# Substitutions in a nanobody against a muconolactone isomerase domain protein

The target is a muconolactone isomerase domain-containing protein from Actinomycetota.

Target sequence: MNSYMVVATFKDGVTQEEIRELIPAEQAQAKVLEEKGLLGVIKVAMPRRTVFIEAFAQDETDLASTIASLPLAKLWDLEFFATTPPAGTLPQ

Starting nanobody (the binder), numbered sequentially along the chain: QVQLQESGGGLVQAGGSLRLSCAASGSFDNFYAVGWYRQAPGKEREFVAGIVFEDITFYADSVKGRFTISRDNDTVYLQMNSLKPEDTAVYYCAATTSYHGFKVSDMAYWGQGTQVTVSS

Modelled complex:
């Protein structure tokens, strides 16, 4: 499994109601992905309309499929960043 | 470790209003969701209202139109209007970083609760 940071920015014109309608399905799917070890920490920066998603996949093709399974993904512009731990960081 | 603390509870007559506050020891910037829950004597803890992505709100059917959840910086509020005796409960603030939703089991951090008593 490789580590990624996904930067998800809501597209211009997406309304609060569009987001609200998808939240229950988003929560259900995110739980499935987290239980599979495919999602990690999620951070929000809503003044910038941005969600940062730590994700894990075999490659970017699998990553793209995983993120696309989230209902909100159709409302996002996405950037994927492959990540590595900083030098000297050890898993605990 | 995040600590949550509720305030603003008390005794109020039916038809009255109260405003509850929830403060975090750090900030709410890192949380996906913050919610208010309540537990009446002999009953299960239940969802009241929640806020997602800082500004998307959800309400239990029993409180829609009467209660308003809001957030500024490091404080989440519950404005409770038109209070009824059945609103009597301990009210809890809770938060999570996970996209799990508003079930009690989905919340990672809980406050100690504040009592709201609505007399008829």

All structures and binding effects described here are computed predictions, not measurements.

## Y99E

In the Y99E mutant, the binder's predicted hold on the target is stronger. Y99, in CDR3, packs against the target's helical residues E26 and A30 and its strand residue I42. Glutamate keeps these contacts, although it brings a negative charge close to target E26. Elsewhere, binder T97 gains a backbone-to-backbone hydrogen bond with target I42.

The slimmer side chain may let CDR3 settle against the strand, with the new bond outweighing the repulsion. This mutant becomes the working design.

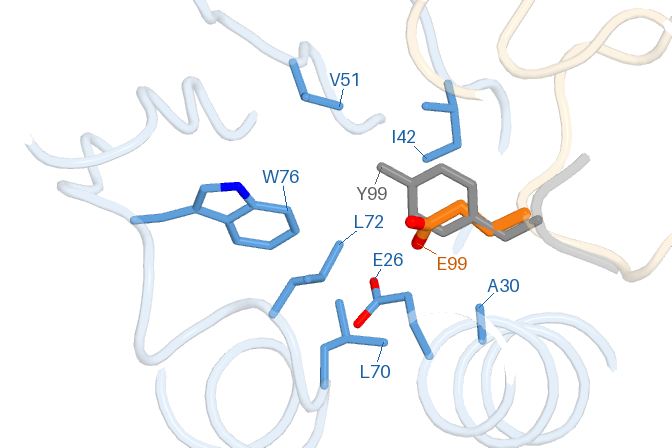
Y99E (old side chain gray, new one orange) is shown with target residues in blue, including E26, A30 and I42. Each close-up shows one of several predicted models, with close polar atoms joined by dashes; the text goes by what most predictions agree on, which may be fewer bonds.

## G101R

Carrying G101R, the binder is predicted to interact far more weakly with the target than the working design does. G101, in CDR3, only grazes target Q27, and the mutant yields no reliable bound structure. Arginine is long and positively charged, so it may crowd this spot or be repelled by target K31 on the same helix. The working design keeps G101.

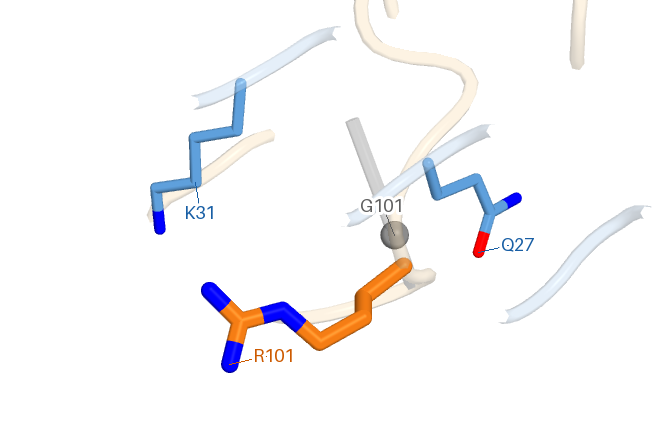
G101R is laid onto the earlier design's pose, beside target Q27 and K31.

## I56E

I56E is flagged as probably much looser than the working design. I56, in CDR2, packs against target Q16 and R20, and with glutamate there the binder cannot be placed with confidence.

An acid beside an arginine might look attractive, but arginine and glutamine also offer nonpolar stems to pack against. Losing a branched hydrophobic group there plausibly costs more than the charge can repay. The substitution is dropped.

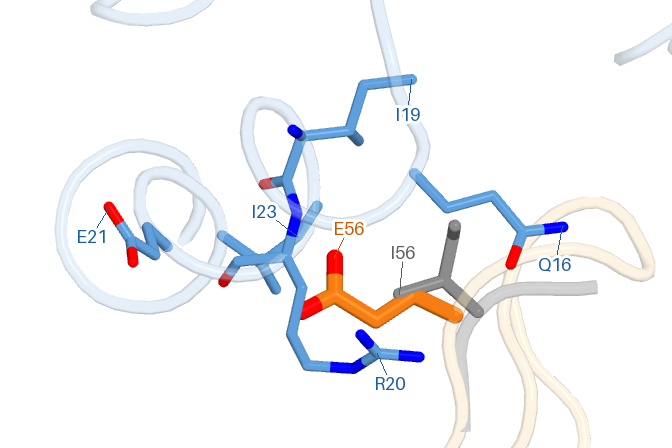
I56E is laid onto the earlier design's pose, near target Q16, I19, R20 and I23.

## D55E and S98D

In comparison to the working design, the binder carrying D55E and S98D shows a large loss of predicted affinity. D55, in CDR2, packs against and hydrogen-bonds to target Q16, while S98, in CDR3, hydrogen-bonds to target E34. No dependable pose emerges for the mutant.

Aspartate at 98 would replace a hydroxyl donor with a negative charge facing another acid, and the longer glutamate at 55 could overshoot Q16. Either might be responsible, and neither is kept.

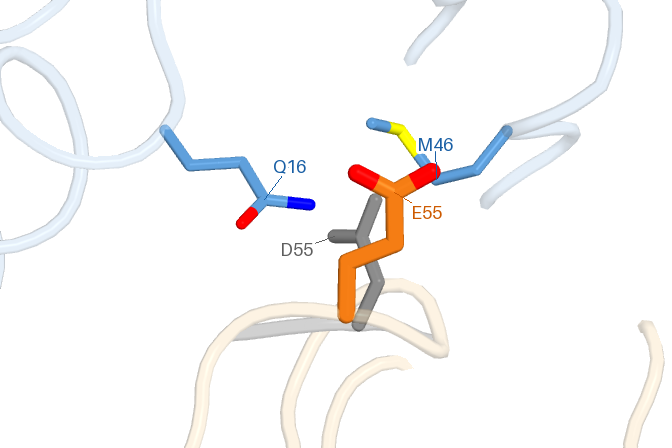
D55E is laid onto the earlier design's pose, with target Q16 and M46.

## E54W, I56V and K103G

Here E54W, I56V and K103G together raise predicted binding. In CDR2, E54 packs against target V44 and M46, and tryptophan keeps both while reaching target F10 and R49. V56 still packs on target R20 but trades Q16 for I19. Position 103, in CDR3, has no persistent target contact as either lysine or glycine. Meanwhile, binder N30 loses its packing on target K43, and binder F53 loses its packing on target I23 and M46.

A broad aromatic ring should suit this largely nonpolar patch better than a carboxylate, and valine preserves the hydrophobic character of position 56. The substitutions arrive together, however, so none can take the credit alone. All three enter the working design.

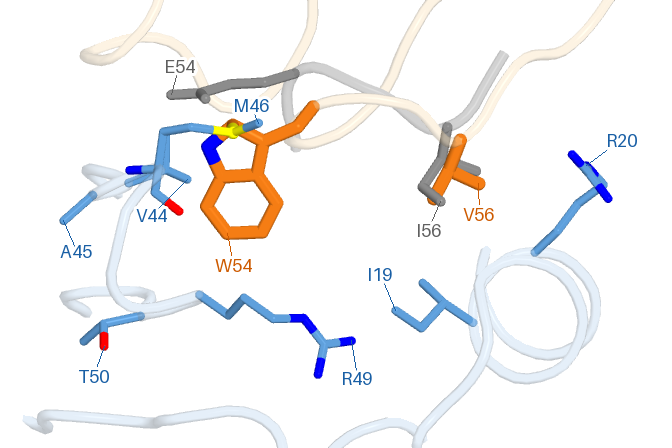
E54W and I56V are shown with target residues including I19, R20, V44, M46 and R49.

## T97D and G101S

With T97D and G101S, binding is expected to increase relative to the working design. T97, in CDR3, packs on target V41 and pairs its backbone with that of target I42. Aspartate retains both interactions and adds a salt bridge to target K43. S101 only brushes target Q27, as glycine does, and binder H100 loses its packing on target K31.

The salt bridge is the likeliest source of the gain, though T97D is not tested alone. Serine, much smaller than arginine and uncharged, appears to be accommodated at 101. Both substitutions are carried forward.

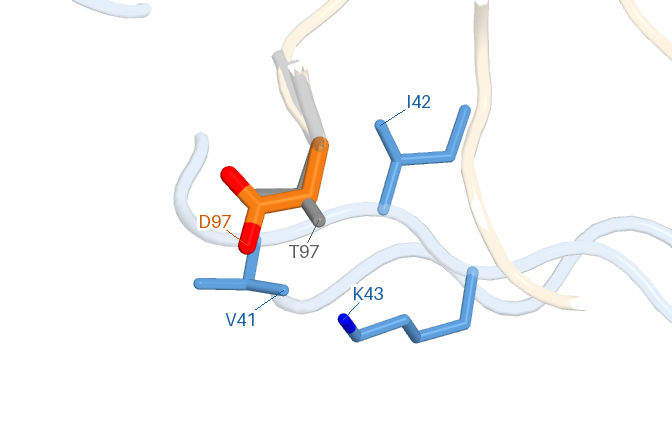
T97D is shown with target V41, I42 and K43.

## F58E

In the F58E mutant, the binder's modelled hold on the target is far weaker. F58, in CDR2, lies against target R20 and I23, and the mutant has no trustworthy binding arrangement. A phenyl ring can cover isoleucine and lie along an arginine, whereas glutamate offers little nonpolar surface. As at position 56, the chance to pair with R20 does not seem to compensate. F58 stays.

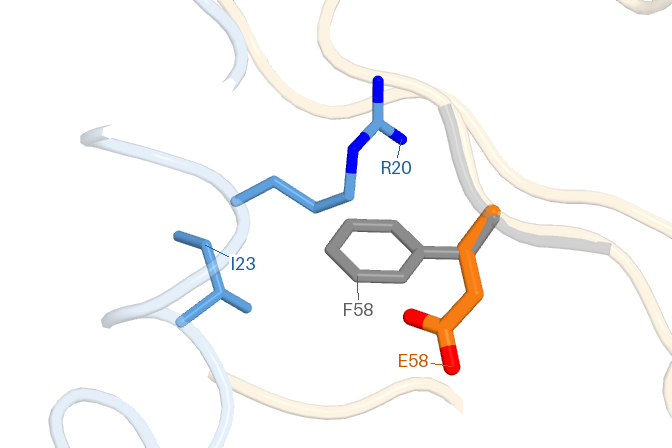
F58E is laid onto the earlier design's pose, next to target R20 and I23.

## T57I

Carrying T57I, the binder forms a weaker predicted interaction with the target than the working design does. T57, in CDR2, hydrogen-bonds to target R20 through its backbone, and isoleucine preserves that bond. Binder F53 even regains its packing on target I23. These contacts do not explain the decline, and the working design retains T57.

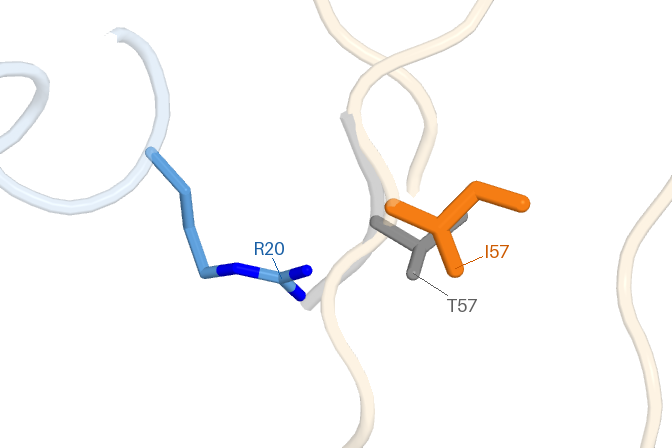
T57I is shown with target R20.

## D29Q and V52I

The D29Q and V52I pair is flagged as probably far looser than the working design. D29, in CDR1, makes only glancing contact with target V44, and V52, in CDR2, lightly touches target I23 and Q27. The mutant's position on the target is uncertain, so there are no new contacts to interpret. This comparison cannot separate the substitutions, and both are set aside.

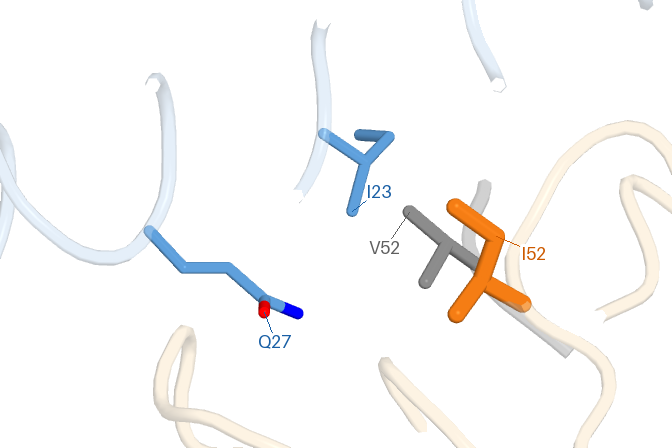
V52I is shown with target I23 and Q27.

## F53H

In comparison to the working design, the binder carrying F53H shows a steep drop in computed affinity. F53, in CDR2, sits in a hydrophobic pocket lined by target F10, I19, V44, V51 and L72. With histidine, no convincing complex is obtained.

Histidine is also aromatic, but it is smaller and its ring nitrogens need hydrogen-bond partners, which these side chains cannot supply. The pocket probably requires a nonpolar occupant, and F53 remains.

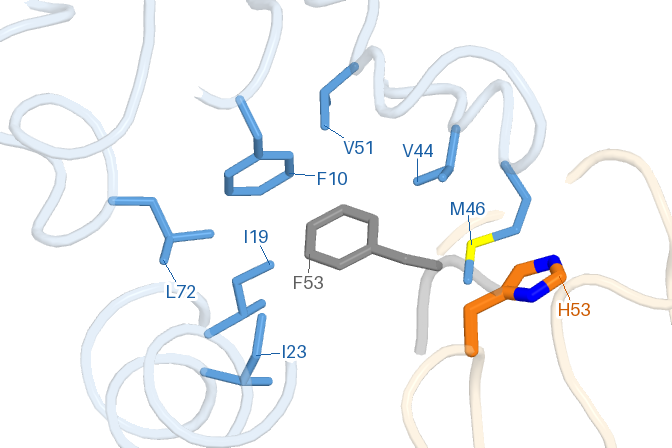
F53H is shown among target residues including F10, I19, V44, V51 and L72.

## V52I

Here V52I on its own sharply lowers predicted binding. Valine's light contact with target I23 and Q27 gives way to a complex that cannot be reliably modelled. D29Q is therefore not needed for a loss of the size seen with the pair. The added carbon might disturb how CDR2 presents the neighbouring F53, but the contacts do not establish a cause. V52 is kept.

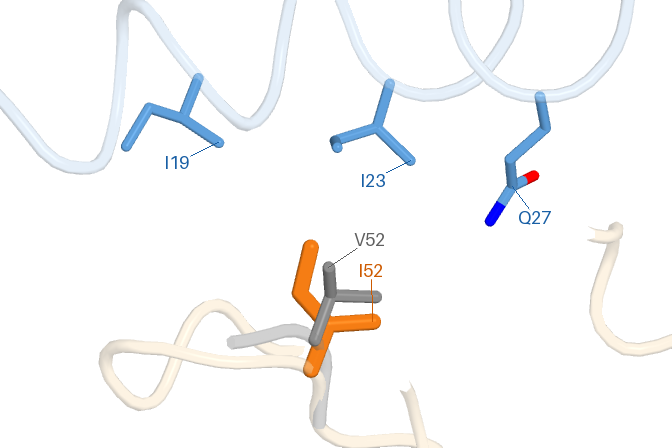
V52I is shown with target I19, I23 and Q27.

## D29Q, V34M and V52I

With D29Q, V34M and V52I, binding is expected to fall far below that of the working design. I52 packs on target I23, which valine only grazes. In CDR1, Q29 gives up the slight contact with target V44, and position 34 has no lasting target contact before or after.

Binder W54 gains a backbone hydrogen bond to target Q16 and packing on target I19. However, binder N30 loses its backbone pairing with target V44, and binder Y32 loses its hydrogen bond to target Q27 and its packing on target I42. This suggests a shift that adds CDR2 contacts at the expense of CDR1 anchoring. None of the substitutions is adopted.

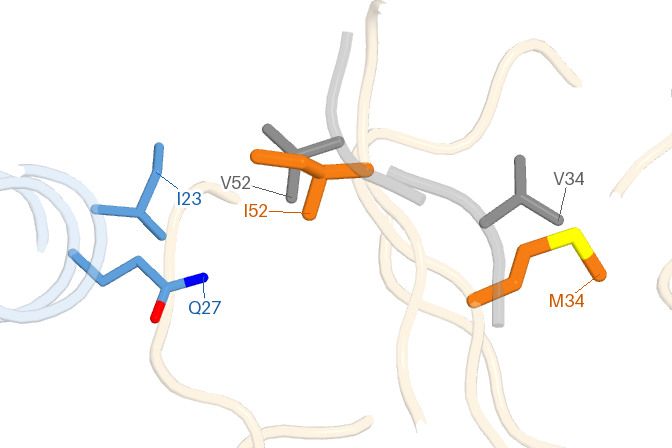
V52I and V34M are shown with target I23 and Q27.

## V52T, S98H and S101L

In the mutant with V52T, S98H and S101L, the binder's predicted hold is much weaker. Beforehand, V52 skims target I23 and Q27, S98 hydrogen-bonds to target E34, and S101 just reaches target Q27. Afterwards, no well-defined pose is found.

Threonine makes position 52 more polar, while histidine and leucine add bulk where small CDR3 residues meet the target helix. Any of these could contribute, and the working design is unchanged.

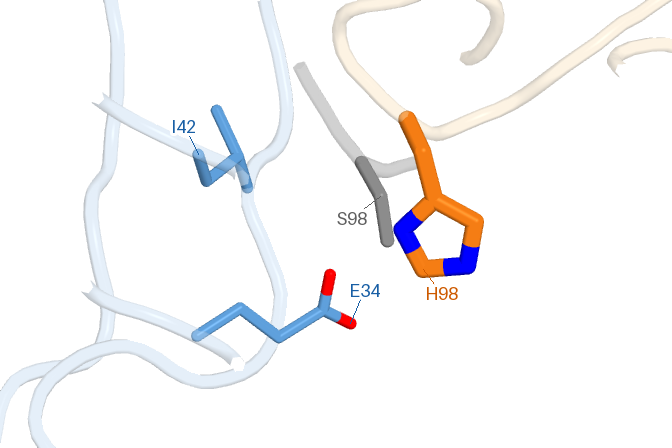
S98H is shown with target E34 and I42.

## E99F

Carrying E99F, the binder is predicted to form a far weaker interaction than the working design. Phenylalanine removes the like-charge pairing with target E26, along with the packing on that residue. It keeps contact with target A30 and I42 and reaches target V51, but binder Y32 loses its packing on I42.

Both tyrosine and phenylalanine fare worse than glutamate here, which suggests that an aromatic ring hinders the fit of neighbouring binder residues. Relieving an apparent repulsion is not enough, and E99 stays.

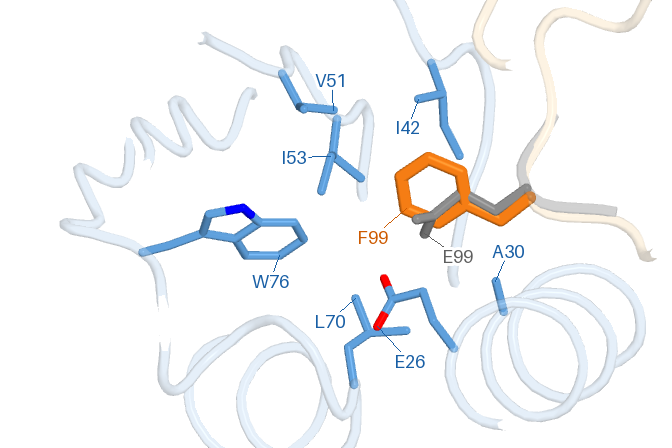
E99F is shown with target residues including E26, A30, I42 and V51.

## V52I and T57I

The V52I and T57I pair is flagged as probably looser than the working design. I52 packs on target I23 where valine makes only slight contact, and I57 keeps the backbone hydrogen bond to target R20. The decline is milder than with V52I alone, so isoleucine can fit at 52 in some settings. The contacts explain neither the loss nor its smaller size, and the pair is not kept.

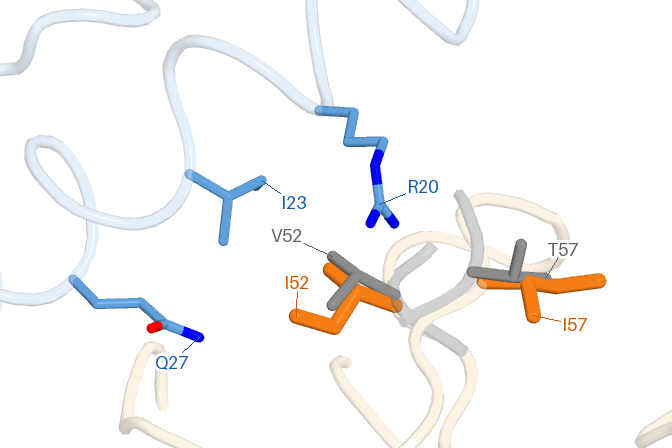
V52I and T57I are shown with target R20, I23 and Q27.

## S105E

In comparison to the working design, the binder carrying S105E shows essentially no change in predicted affinity. Neither serine nor glutamate at this CDR3 position makes sustained contact with the target, which probably explains why the added charge matters so little. The working design keeps S105.

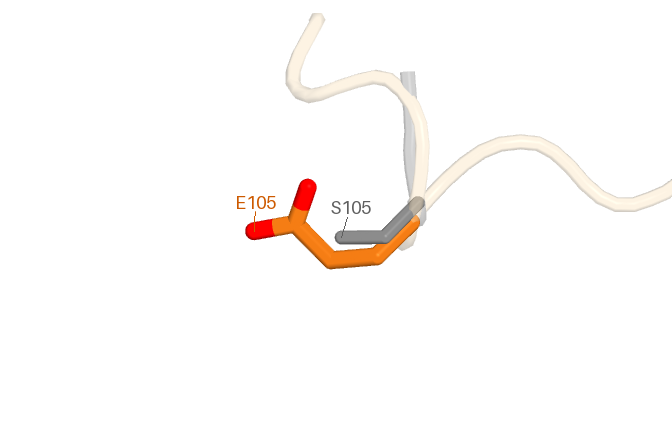
S105E is shown with no target residue close enough to be drawn.

## The final design

The best design overall carries E54W, I56V, T97D, Y99E, G101S and K103G. It is predicted to bind far better than the starting nanobody, with moderate confidence in the modelled interface.

Final sequence: QVQLQESGGGLVQAGGSLRLSCAASGSFDNFYAVGWYRQAPGKEREFVAGIVFWDVTFYADSVKGRFTISRDNDTVYLQMNSLKPEDTAVYYCAATDSEHSFGVSDMAYWGQGTQVTVSS

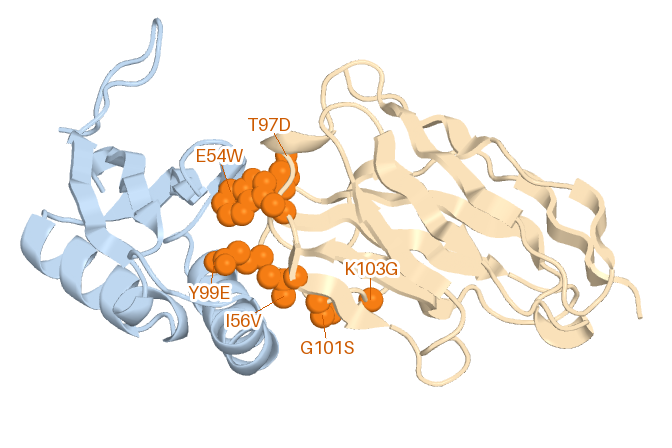
The whole final complex is shown with the target in pale blue, the binder in pale orange and the side chains that differ from the start as orange spheres.

## What this target wants from a binder

The predictions favor a hydrophobic CDR2. Binder F53 fills the pocket formed by target F10, I19, V44, V51 and L72, and W54 covers the adjoining surface out to target M46 and R49. A branched nonpolar residue at binder position 56 and an aromatic ring at 58 suit the target helix around R20. Binder D55 and T57 add backbone hydrogen bonds to target Q16 and R20.

CDR1 and CDR3 supply polar anchors. Binder N30 and D97 pair their backbones with target V44 and I42, and binder Y32 hydrogen-bonds to target Q27 while packing on I42. Acids at binder positions 97 and 106 form salt bridges with target K43 and K31, while binder S98 and H100 hydrogen-bond to target E34. At binder position 99, glutamate is preferred to the aromatic residues tried, despite the nearby target E26.

The predictions argue against histidine at binder position 53, glutamate at 56 or 58, arginine at 101, and isoleucine at 52 or 57. Replacing binder S98 or placing leucine at 101 also looks risky, although those changes appear only in combinations. New packing is best weighed against the backbone pairing and hydrogen bonds it may displace.